# Changing a nanobody's interface with a DUF3052 domain-containing protein

The target is a DUF3052 domain-containing protein from Bacteroidota: MQETIKKFKFKDKGIVLNAPDSLEDKFVELGFETSLHKEDKSKNTLVFINNQKEYLDFLTNSLERIEDDSVLWFGYPKGTSKIKTDINRDTIRTTGEEFGITTVTAVSINETWSALRFRPIDKVGKR

The starting nanobody, numbered sequentially like the target, is: QVQLVESGGGMVQPGGSLRLSCAASGFEIEEYPMSWVRRAPGKGPEWVSTITPTLGVTSYADSVKGRFTISRDNAKNTLYLQMNSLKPEDTALYYCARRLSVWSGSALVHWGQGTQVTVSS

Backbone model:
């Protein structure tokens, strides 16, 4: 778990949202918080999403509490997992583009979960 | 050239309604996140509402939820804001804005000249 977390490139203590029960305790043991603060924007954020509804709810209601172009990852079920879902890597990217954000890198969390890092589309380095 | 022209503002009593329009030219409004932003006297800009391009997902500031509705007519290339149950604190110059991203307001923005809404007894 600690080796996997280094891949997220968090610069300080992070916030993990909506983690599966099997993973939440491991993140908490490593110093992660599990809820957003109302007063401060989050700078290191991992959000687990099971489906399109959870993803859209976050983008619509919570994205404003994430510091501009900070470290933001979405964890989602791998296509090889037993989790039934209406999202995958491609739909997560396409839906994110509706909100002007796009994927820049991916990591594997474990055999069930992958994560995608996002940035504002106008910040992704292309000439 | 990208142009945005807001209209439909005016004076209205508390509890009244207005519908704002934003005529866009030089681009297709269904291809960008579009927002309404307002500026009250002596204050900085306040985000009001956004509609996303293809999916048309709408979002609203807490101060206007349940009272305001954002919509668009892609055939007319026009964005709308239906404002119901207006309050004196809604008094502001309302701008239509094209955005590149909705993440924390960091996107480039094109604005119109604005349309004045005044809610007064």
């Amino acid at each position: 778990m600690q080796e996997t977390i280094k891949k997220f490139k968090f610069k300080d203590k992070g916030i993990v949202l909506n983690a599966p029960d099997s993973l939440e305790d491991k993140f908490v043991e490593l110093g992660f918080e599990t809820s957003l603060h109302k007063e401060d924007k989050s700078k290191n954020t991992l959000v687990f999403i099971n489906n399109q509804k959870e993803y859209l709810d976050f983008l619509t209601n919570s994205l404003e509490r994430i510091e501009d172009d900070s470290v933001l990852w979405f964890g989602y079920p791998k296509g090889t997992s037993k989790i039934k879902t209406d999202i995958n890597r491609d739909t997560i990217r396409t839906t994110g583009e509706e909100f002007g954000i796009t994927t820049v890198t991916a990591v594997s969390i474990n055999e069930t979960w992958s994560a995608l890092r996002f940035r504002p589309i106008d910040k992704v380095g292309k000439r | 050239q990208v142009q945005l022209v807001e209209s439909g503002g005016g004076m209205v009593q508390p509890g009244g309604s207005l519908r704002l329009s934003c005529a866009a030219s030089g681009f297709e409004i269904e291809e960008y996140p579009m927002s309404w932003v307002r500026r009250a006297p002596g204050k900085g800009p306040e985000w009001v509402s956004t509609i996303t391009p293809t999916l048309g997902v709408t979002s609203y500031a807490d101060s206007v939820k349940g009272r305001f509705t954002i919509s668009r007519d892609n055939a007319k290339n026009t964005l709308y804001l239906q404002m119901n149950s207006l309050k004196p604190e809604d008094t502001a110059l309302y701008y239509c804005a094209r955005r590149l991203s909705v993440w924390s307001g960091s996107a480039l923005v094109h604005w119109g000249q604005g349309t004045q809404v005044t809610v007064s007894s």

All structures and effects on binding described here come from computational prediction, not from measurement.

Mutant 1. Ser101Asp/Ser106Lys puts two charges into the binder's CDR3. Ser101 hydrogen-bonds to the backbone of target Phe99 and Gly100, while Ser106 only grazes target Asp68, Pro120 and Asp122. The mutant scores below the starting design, which remains the template. No reliable pose emerges, though an aspartate may be unwelcome on such an acidic surface.

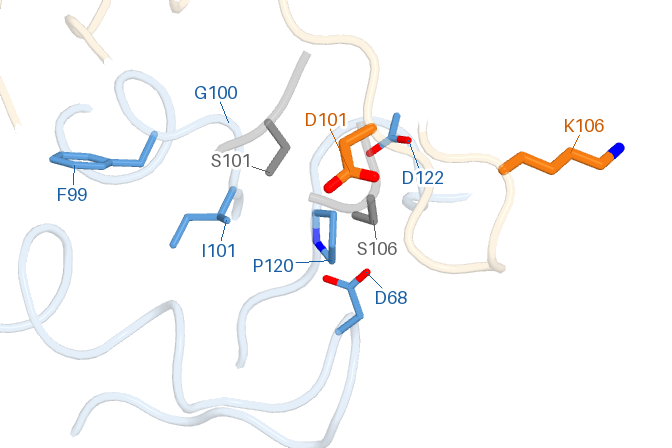
Ser101Asp/Ser106Lys laid onto the earlier pose, with old side chains in gray, new ones in orange, and target residues including Asp68, Phe99 and Asp122 in blue. These views use one predicted model apiece and draw its polar contacts as dashes; the description keeps to bonds found in a majority of the models.

Mutant 2. Val57Leu lengthens a CDR2 side chain that rests against target Phe99. The calculation favors the change, and this becomes the template. Leu57 lies against target Leu56 and Thr95 instead, so its extra carbon probably helps it span these two helical residues.

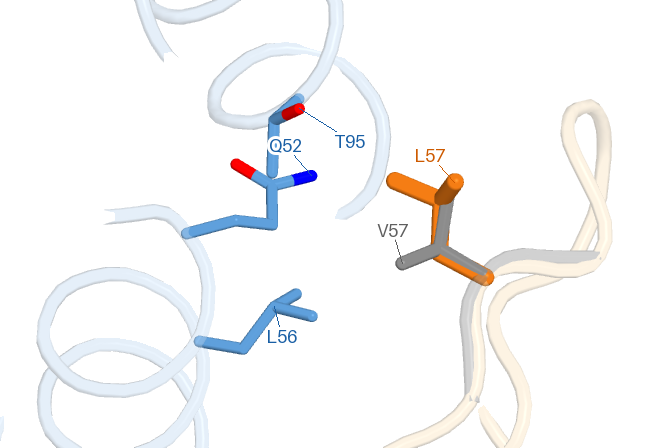
Val57Leu beside target Gln52, Leu56 and Thr95.

Mutant 3. Val102His/Ser104Asn alters CDR3, where Val102 contacts target Leu63 and Glu64, and Ser104 brushes target Asp68, Gly100, Pro120 and Asp122. The result is a better predicted binder, and both changes carry forward. His102 only skims target Phe99, but Asn104 hydrogen-bonds to target Lys41 and sits against Asp68. Nearby, binder Ser101 loses its bond to target Phe99 and gains a backbone-to-backbone bond with Gly100. The new polar contacts may explain the gain, although neither change can be credited alone.

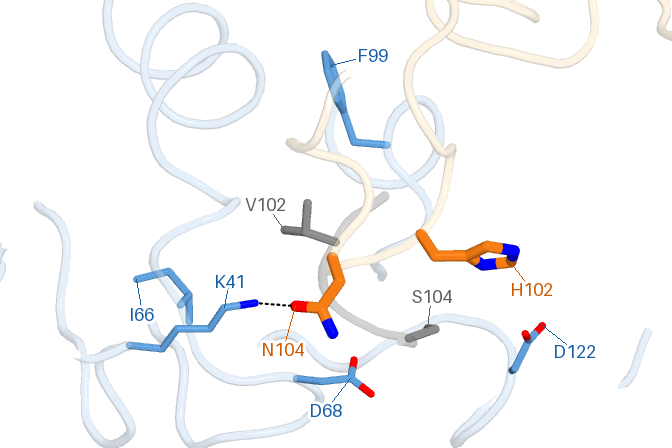
Val102His/Ser104Asn with target Lys41, Asp68 and Phe99.

Mutant 4. Pro53Asn/Thr54Arg replaces two CDR2 residues that meet target Glu98, the proline by packing and the threonine through a backbone hydrogen bond. It scores far below the template. The model cannot place it with confidence. An arginine near a glutamate looks attractive, but losing the rigid proline may loosen the loop that holds Glu98.

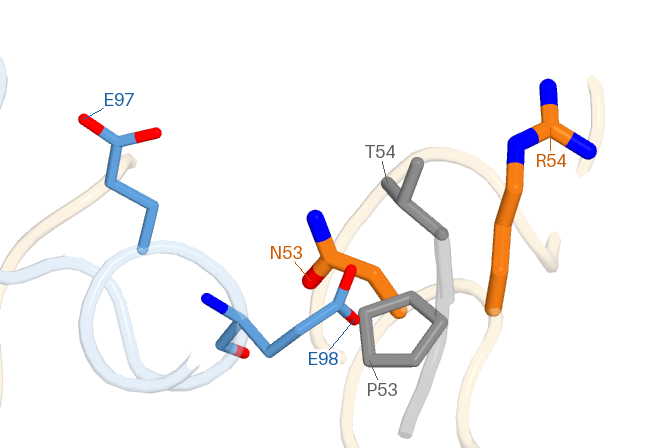
Pro53Asn/Thr54Arg next to target Glu97 and Glu98.

Mutant 5. Pro53Lys/Gly56Tyr changes the same proline, along with a CDR2 glycine in faint contact with target Glu98. The pair is disfavored by the calculation. Lys53 still lies against Glu98 and makes a backbone hydrogen bond to it, and binder Ser101 gains contact with target Phe99, while Tyr56 finds no steady partner. These contacts do not explain the decline, which may reflect the loop's need for proline or glycine geometry.

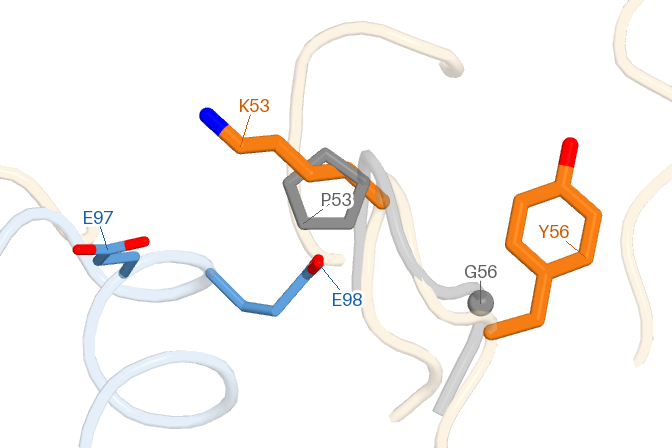
Pro53Lys/Gly56Tyr with target Glu97 and Glu98.

Mutant 6. Thr52Asn/Trp103Phe involves two loops. In CDR2, Thr52 hydrogen-bonds to target Glu98 and packs against it and Phe99. In CDR3, Trp103 nestles among target Leu63, Ile66, Glu67, Asp68, Asp69, Leu72, Ile101, Arg119 and Pro120, bonding to the backbone of Ile66 and Glu67. This is a far poorer predicted binder, with no dependable pose. Phenylalanine is smaller than tryptophan and lacks its ring NH, a plausible cost, but Asn52 may also contribute.

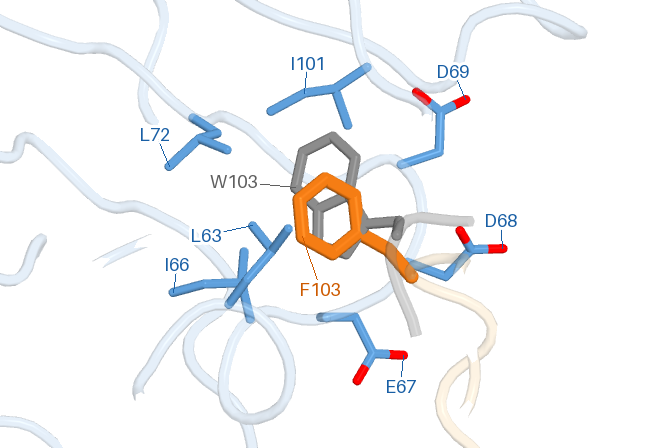
Trp103Phe among target residues including Leu63, Ile66, Leu72 and Ile101.

Mutant 7. Thr52Leu/Ser59Pro removes two hydroxyls from CDR2, where Thr52 bonds to target Glu98 and Ser59 touches target Leu56. The calculation strongly disfavors it and leaves the pose uncertain. Leucine cannot supply threonine's side-chain hydrogen bond, and proline may distort the backbone at position 59, so either could be responsible.

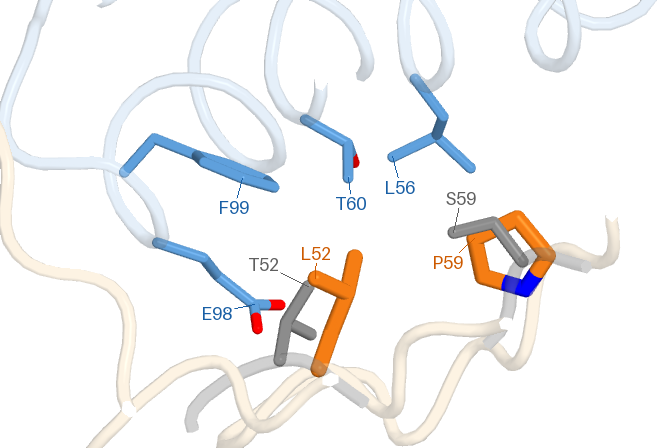
Thr52Leu/Ser59Pro near target Leu56, Thr60, Glu98 and Phe99.

Mutant 8. Ser101Arg/Asn104Ser enlarges one CDR3 residue and returns another to its starting identity. Ser101 shares a backbone hydrogen bond with target Gly100, and Asn104 engages target Lys41 and Asp68. The mutant scores far above the template and takes its place. Arg101 forms a salt bridge with target Glu98, bonds to the backbone of Glu97 and Glu98, and lies along Glu98 and Phe99. Ser104 keeps just a trace of contact with Asp68. The arginine is the likelier source of the gain, since a long cation suits the acidic end of a helix, though the two changes are not separated here.

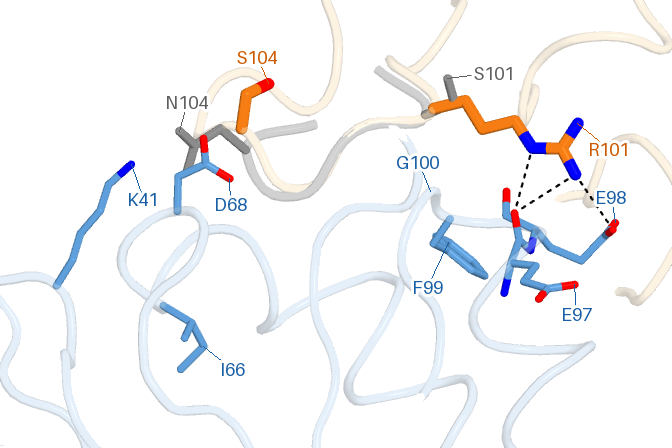
Ser101Arg/Asn104Ser with target Lys41, Asp68, Glu97, Glu98 and Phe99.

Mutant 9. Pro33Ile/His102Met changes two peripheral residues. Pro33 in CDR1 just reaches target Glu98, and His102 in CDR3 skims target Phe99, Gly100 and Asp122. The calculation favors the pair, making this the new template. Ile33 packs against Phe99, Met102 stays in only light contact with Phe99 and Gly100, and binder Arg99 loses its packing against target Thr60. Added hydrophobic cover for the target's aromatic ring is a reasonable explanation, but the methionine may help too.

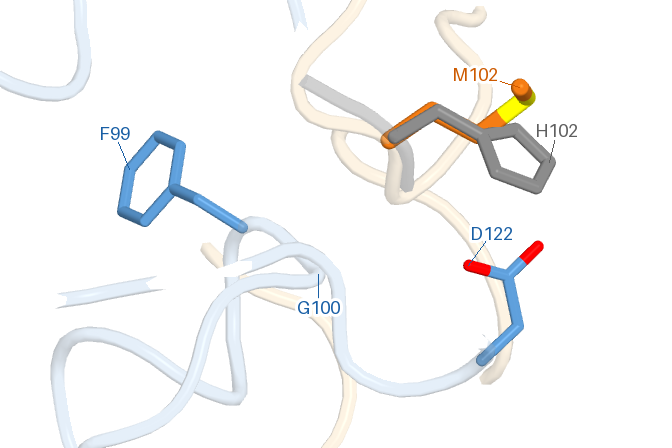
His102Met beside target Phe99, Gly100 and Asp122.

Mutant 10. Pro53Lys/Gly105Trp replaces the CDR2 proline resting on target Glu98 and a CDR3 glycine with no lasting target contact. It scores far below the template. Without a trustworthy pose the cause is unclear, though the lysine may unsettle CDR2 and the bulky tryptophan may crowd CDR3.

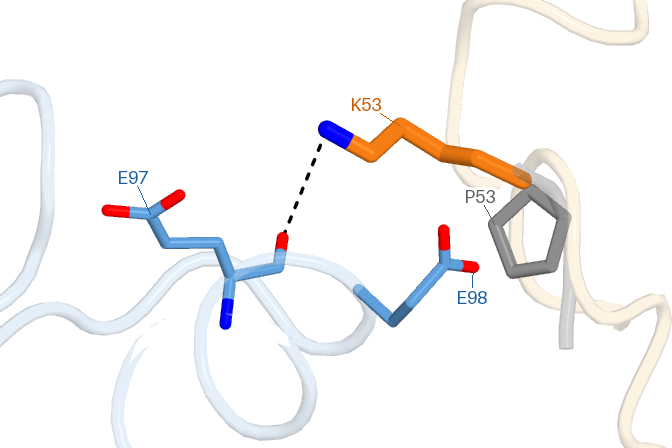
Pro53Lys near target Glu97 and Glu98.

Mutant 11. Trp103Asn changes only the large CDR3 side chain lodged among target Leu63, Ile66, Leu72, Ile101 and their neighbors. The mutant is a far poorer predicted binder. Asn103 retains only the contact with target Pro120, and binder Arg101 loses its salt bridge to Glu98. New contacts from binder Met102 to target Leu63 and Phe99 do not compensate. The tryptophan appears to anchor the loop by filling a pocket too large for asparagine.

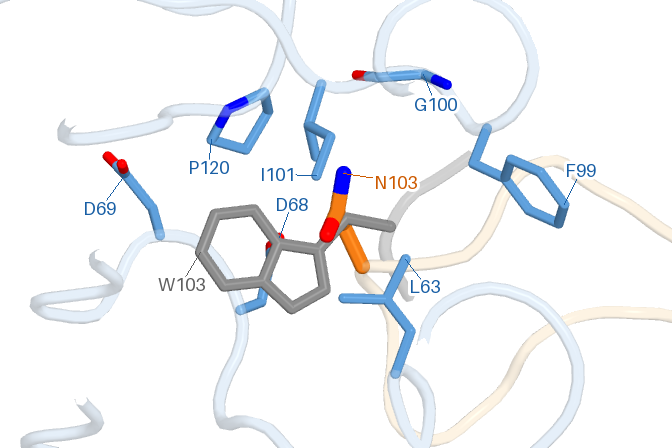
Trp103Asn with target Leu63, Asp68, Ile101 and Pro120.

Mutant 12. Thr54Tyr/Leu57His brings two rings into CDR2. The Thr54 backbone bonds to target Glu98, and Leu57 sits against target Leu56 and Thr95. The calculation disfavors the combination. Both new residues keep those contacts, and His57 even adds a hydrogen bond to Thr95, but the salt bridge from binder Arg101 to Glu98 disappears. That indirect loss may outweigh the local gain.

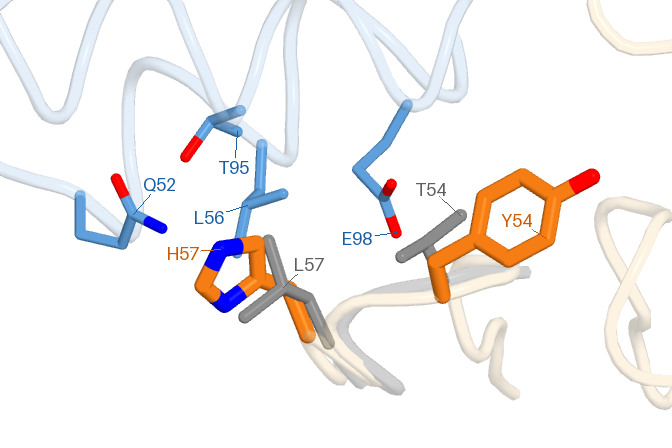
Thr54Tyr/Leu57His alongside target Leu56, Thr95 and Glu98.

Mutant 13. Arg101Tyr/Trp103Phe swaps the CDR3 arginine paired with target Glu98 and the tryptophan bonded to the backbone of target Ile66. It falls far below the template. Tyr101 has no stable contact with the target. Phe103 preserves much of the pocket packing but loses the hydrogen bond and the contacts with Glu67 and Arg119. Losses at both positions probably contribute.

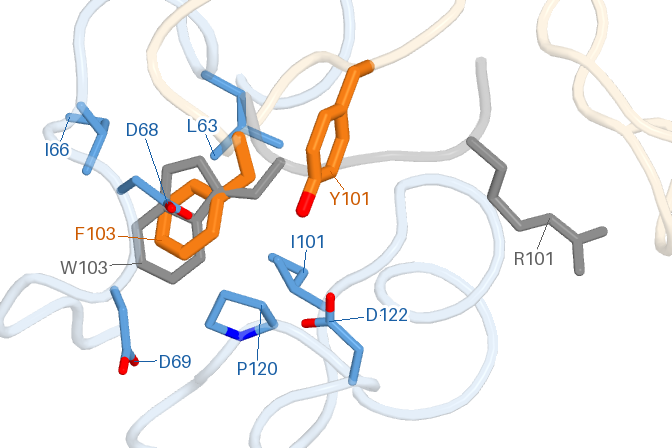
Arg101Tyr/Trp103Phe with target Leu63, Ile66, Ile101 and Pro120.

Mutant 14. Pro53Lys/Arg101Thr changes two residues that touch target Glu98, one from CDR2 and one from CDR3. It is strongly disfavored by the calculation. Lys53 packs against Glu98 and makes a backbone bond to it, while Thr101 bonds to the backbone of target Phe99 and Gly100, much as the starting serine does. Binder Trp47 also loses contact with target Asn61. Neither new residue forms a salt bridge, which suggests that a positive charge at position 53 cannot stand in for Arg101.

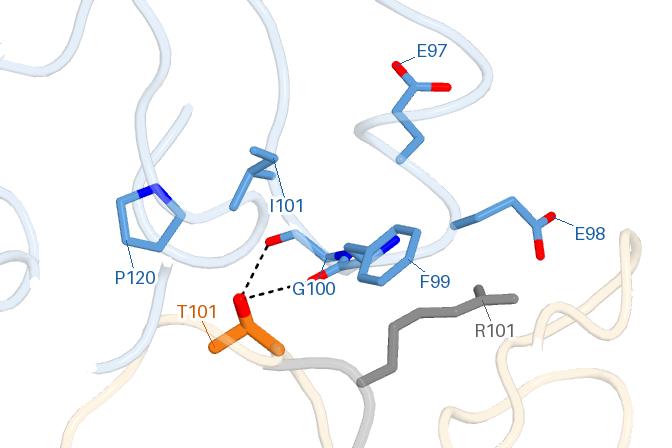
Arg101Thr beside target Glu98, Phe99 and Gly100.

Mutant 15. Pro53Gln is a single change to the CDR2 proline that leans on target Glu98. The result is a far poorer predicted binder. Gln53 hydrogen-bonds to the Glu98 backbone, but the proline's packing is gone, and binder Arg101 loses both its packing and its salt bridge with Glu98. Proline probably sets a shape that lets both loops engage this glutamate, consistent with the decline in every mutant that replaces it.

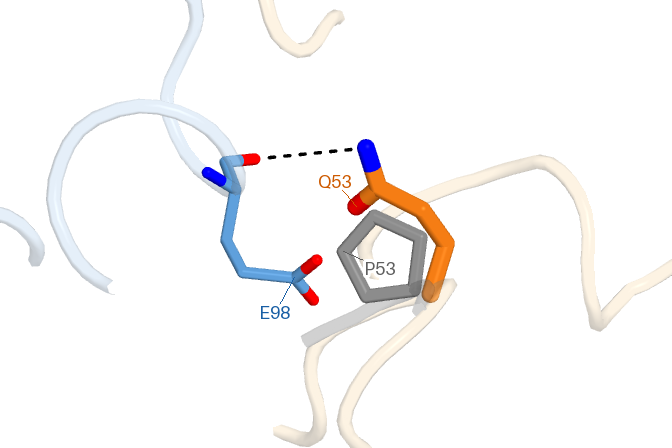
Pro53Gln next to target Glu98.

Mutant 16. Arg101Tyr/Trp103Glu replaces the CDR3 partner of target Glu98 and the tryptophan in the pocket around target Ile66. The mutant scores far below the template. Tyr101 rests on target Glu98 and Phe99 without a salt bridge, and Glu103 makes only glancing contact with Asp68. A carboxylate is likely a poor match for a hydrophobic pocket with an acidic rim.

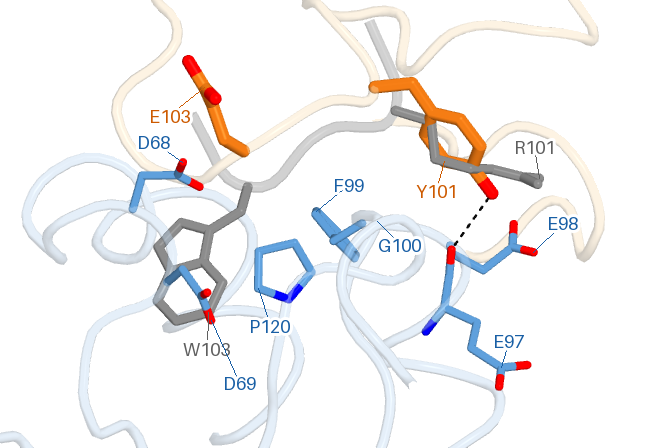
Arg101Tyr/Trp103Glu with target Asp68, Asp69, Glu98 and Phe99.

The best design overall is mutant 9, a far better predicted binder than the start, with a confidently modelled interface. It carries Pro33Ile/Val57Leu/Ser101Arg/Val102Met, position 104 having returned to serine.

Its sequence is: QVQLVESGGGMVQPGGSLRLSCAASGFEIEEYIMSWVRRAPGKGPEWVSTITPTLGLTSYADSVKGRFTISRDNAKNTLYLQMNSLKPEDTALYYCARRLRMWSGSALVHWGQGTQVTVSS

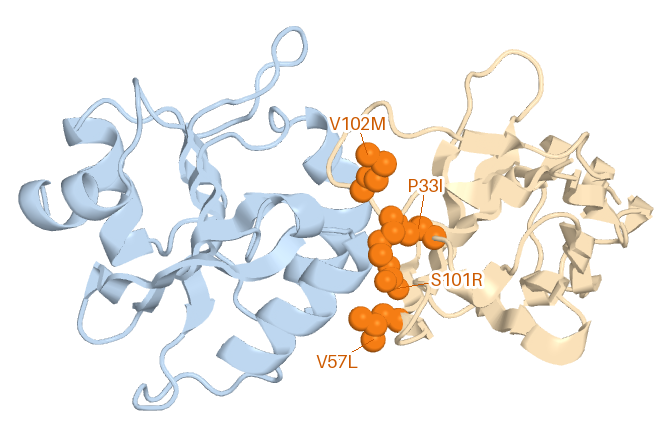
The whole final complex, with the target in pale blue, the binder in pale orange, and side chains that differ from the start as orange spheres.

The predictions favor a binder that holds this target at two sites. One is the pocket lined by target Leu63, Ile66, Leu72, Ile101 and Pro120, where binder Trp103 supplies both a large ring and a hydrogen bond to the target backbone. The other is the helix end at target Glu98 and Phe99. There the preferred binder has arginine at 101 for the salt bridge, threonine at 52 for a hydrogen bond, and proline at 53, with the backbone of residues 54 and 55 also bonding to Glu98.

Around these sites, the calculation favors leucine at binder position 57, against target Leu56 and Thr95, and isoleucine at 33, against Phe99, the latter tested only together with Met102. It argues against smaller or acidic residues at 103, against replacing Pro53, and against changes that cost Arg101 its salt bridge, even when they add a hydrogen bond elsewhere.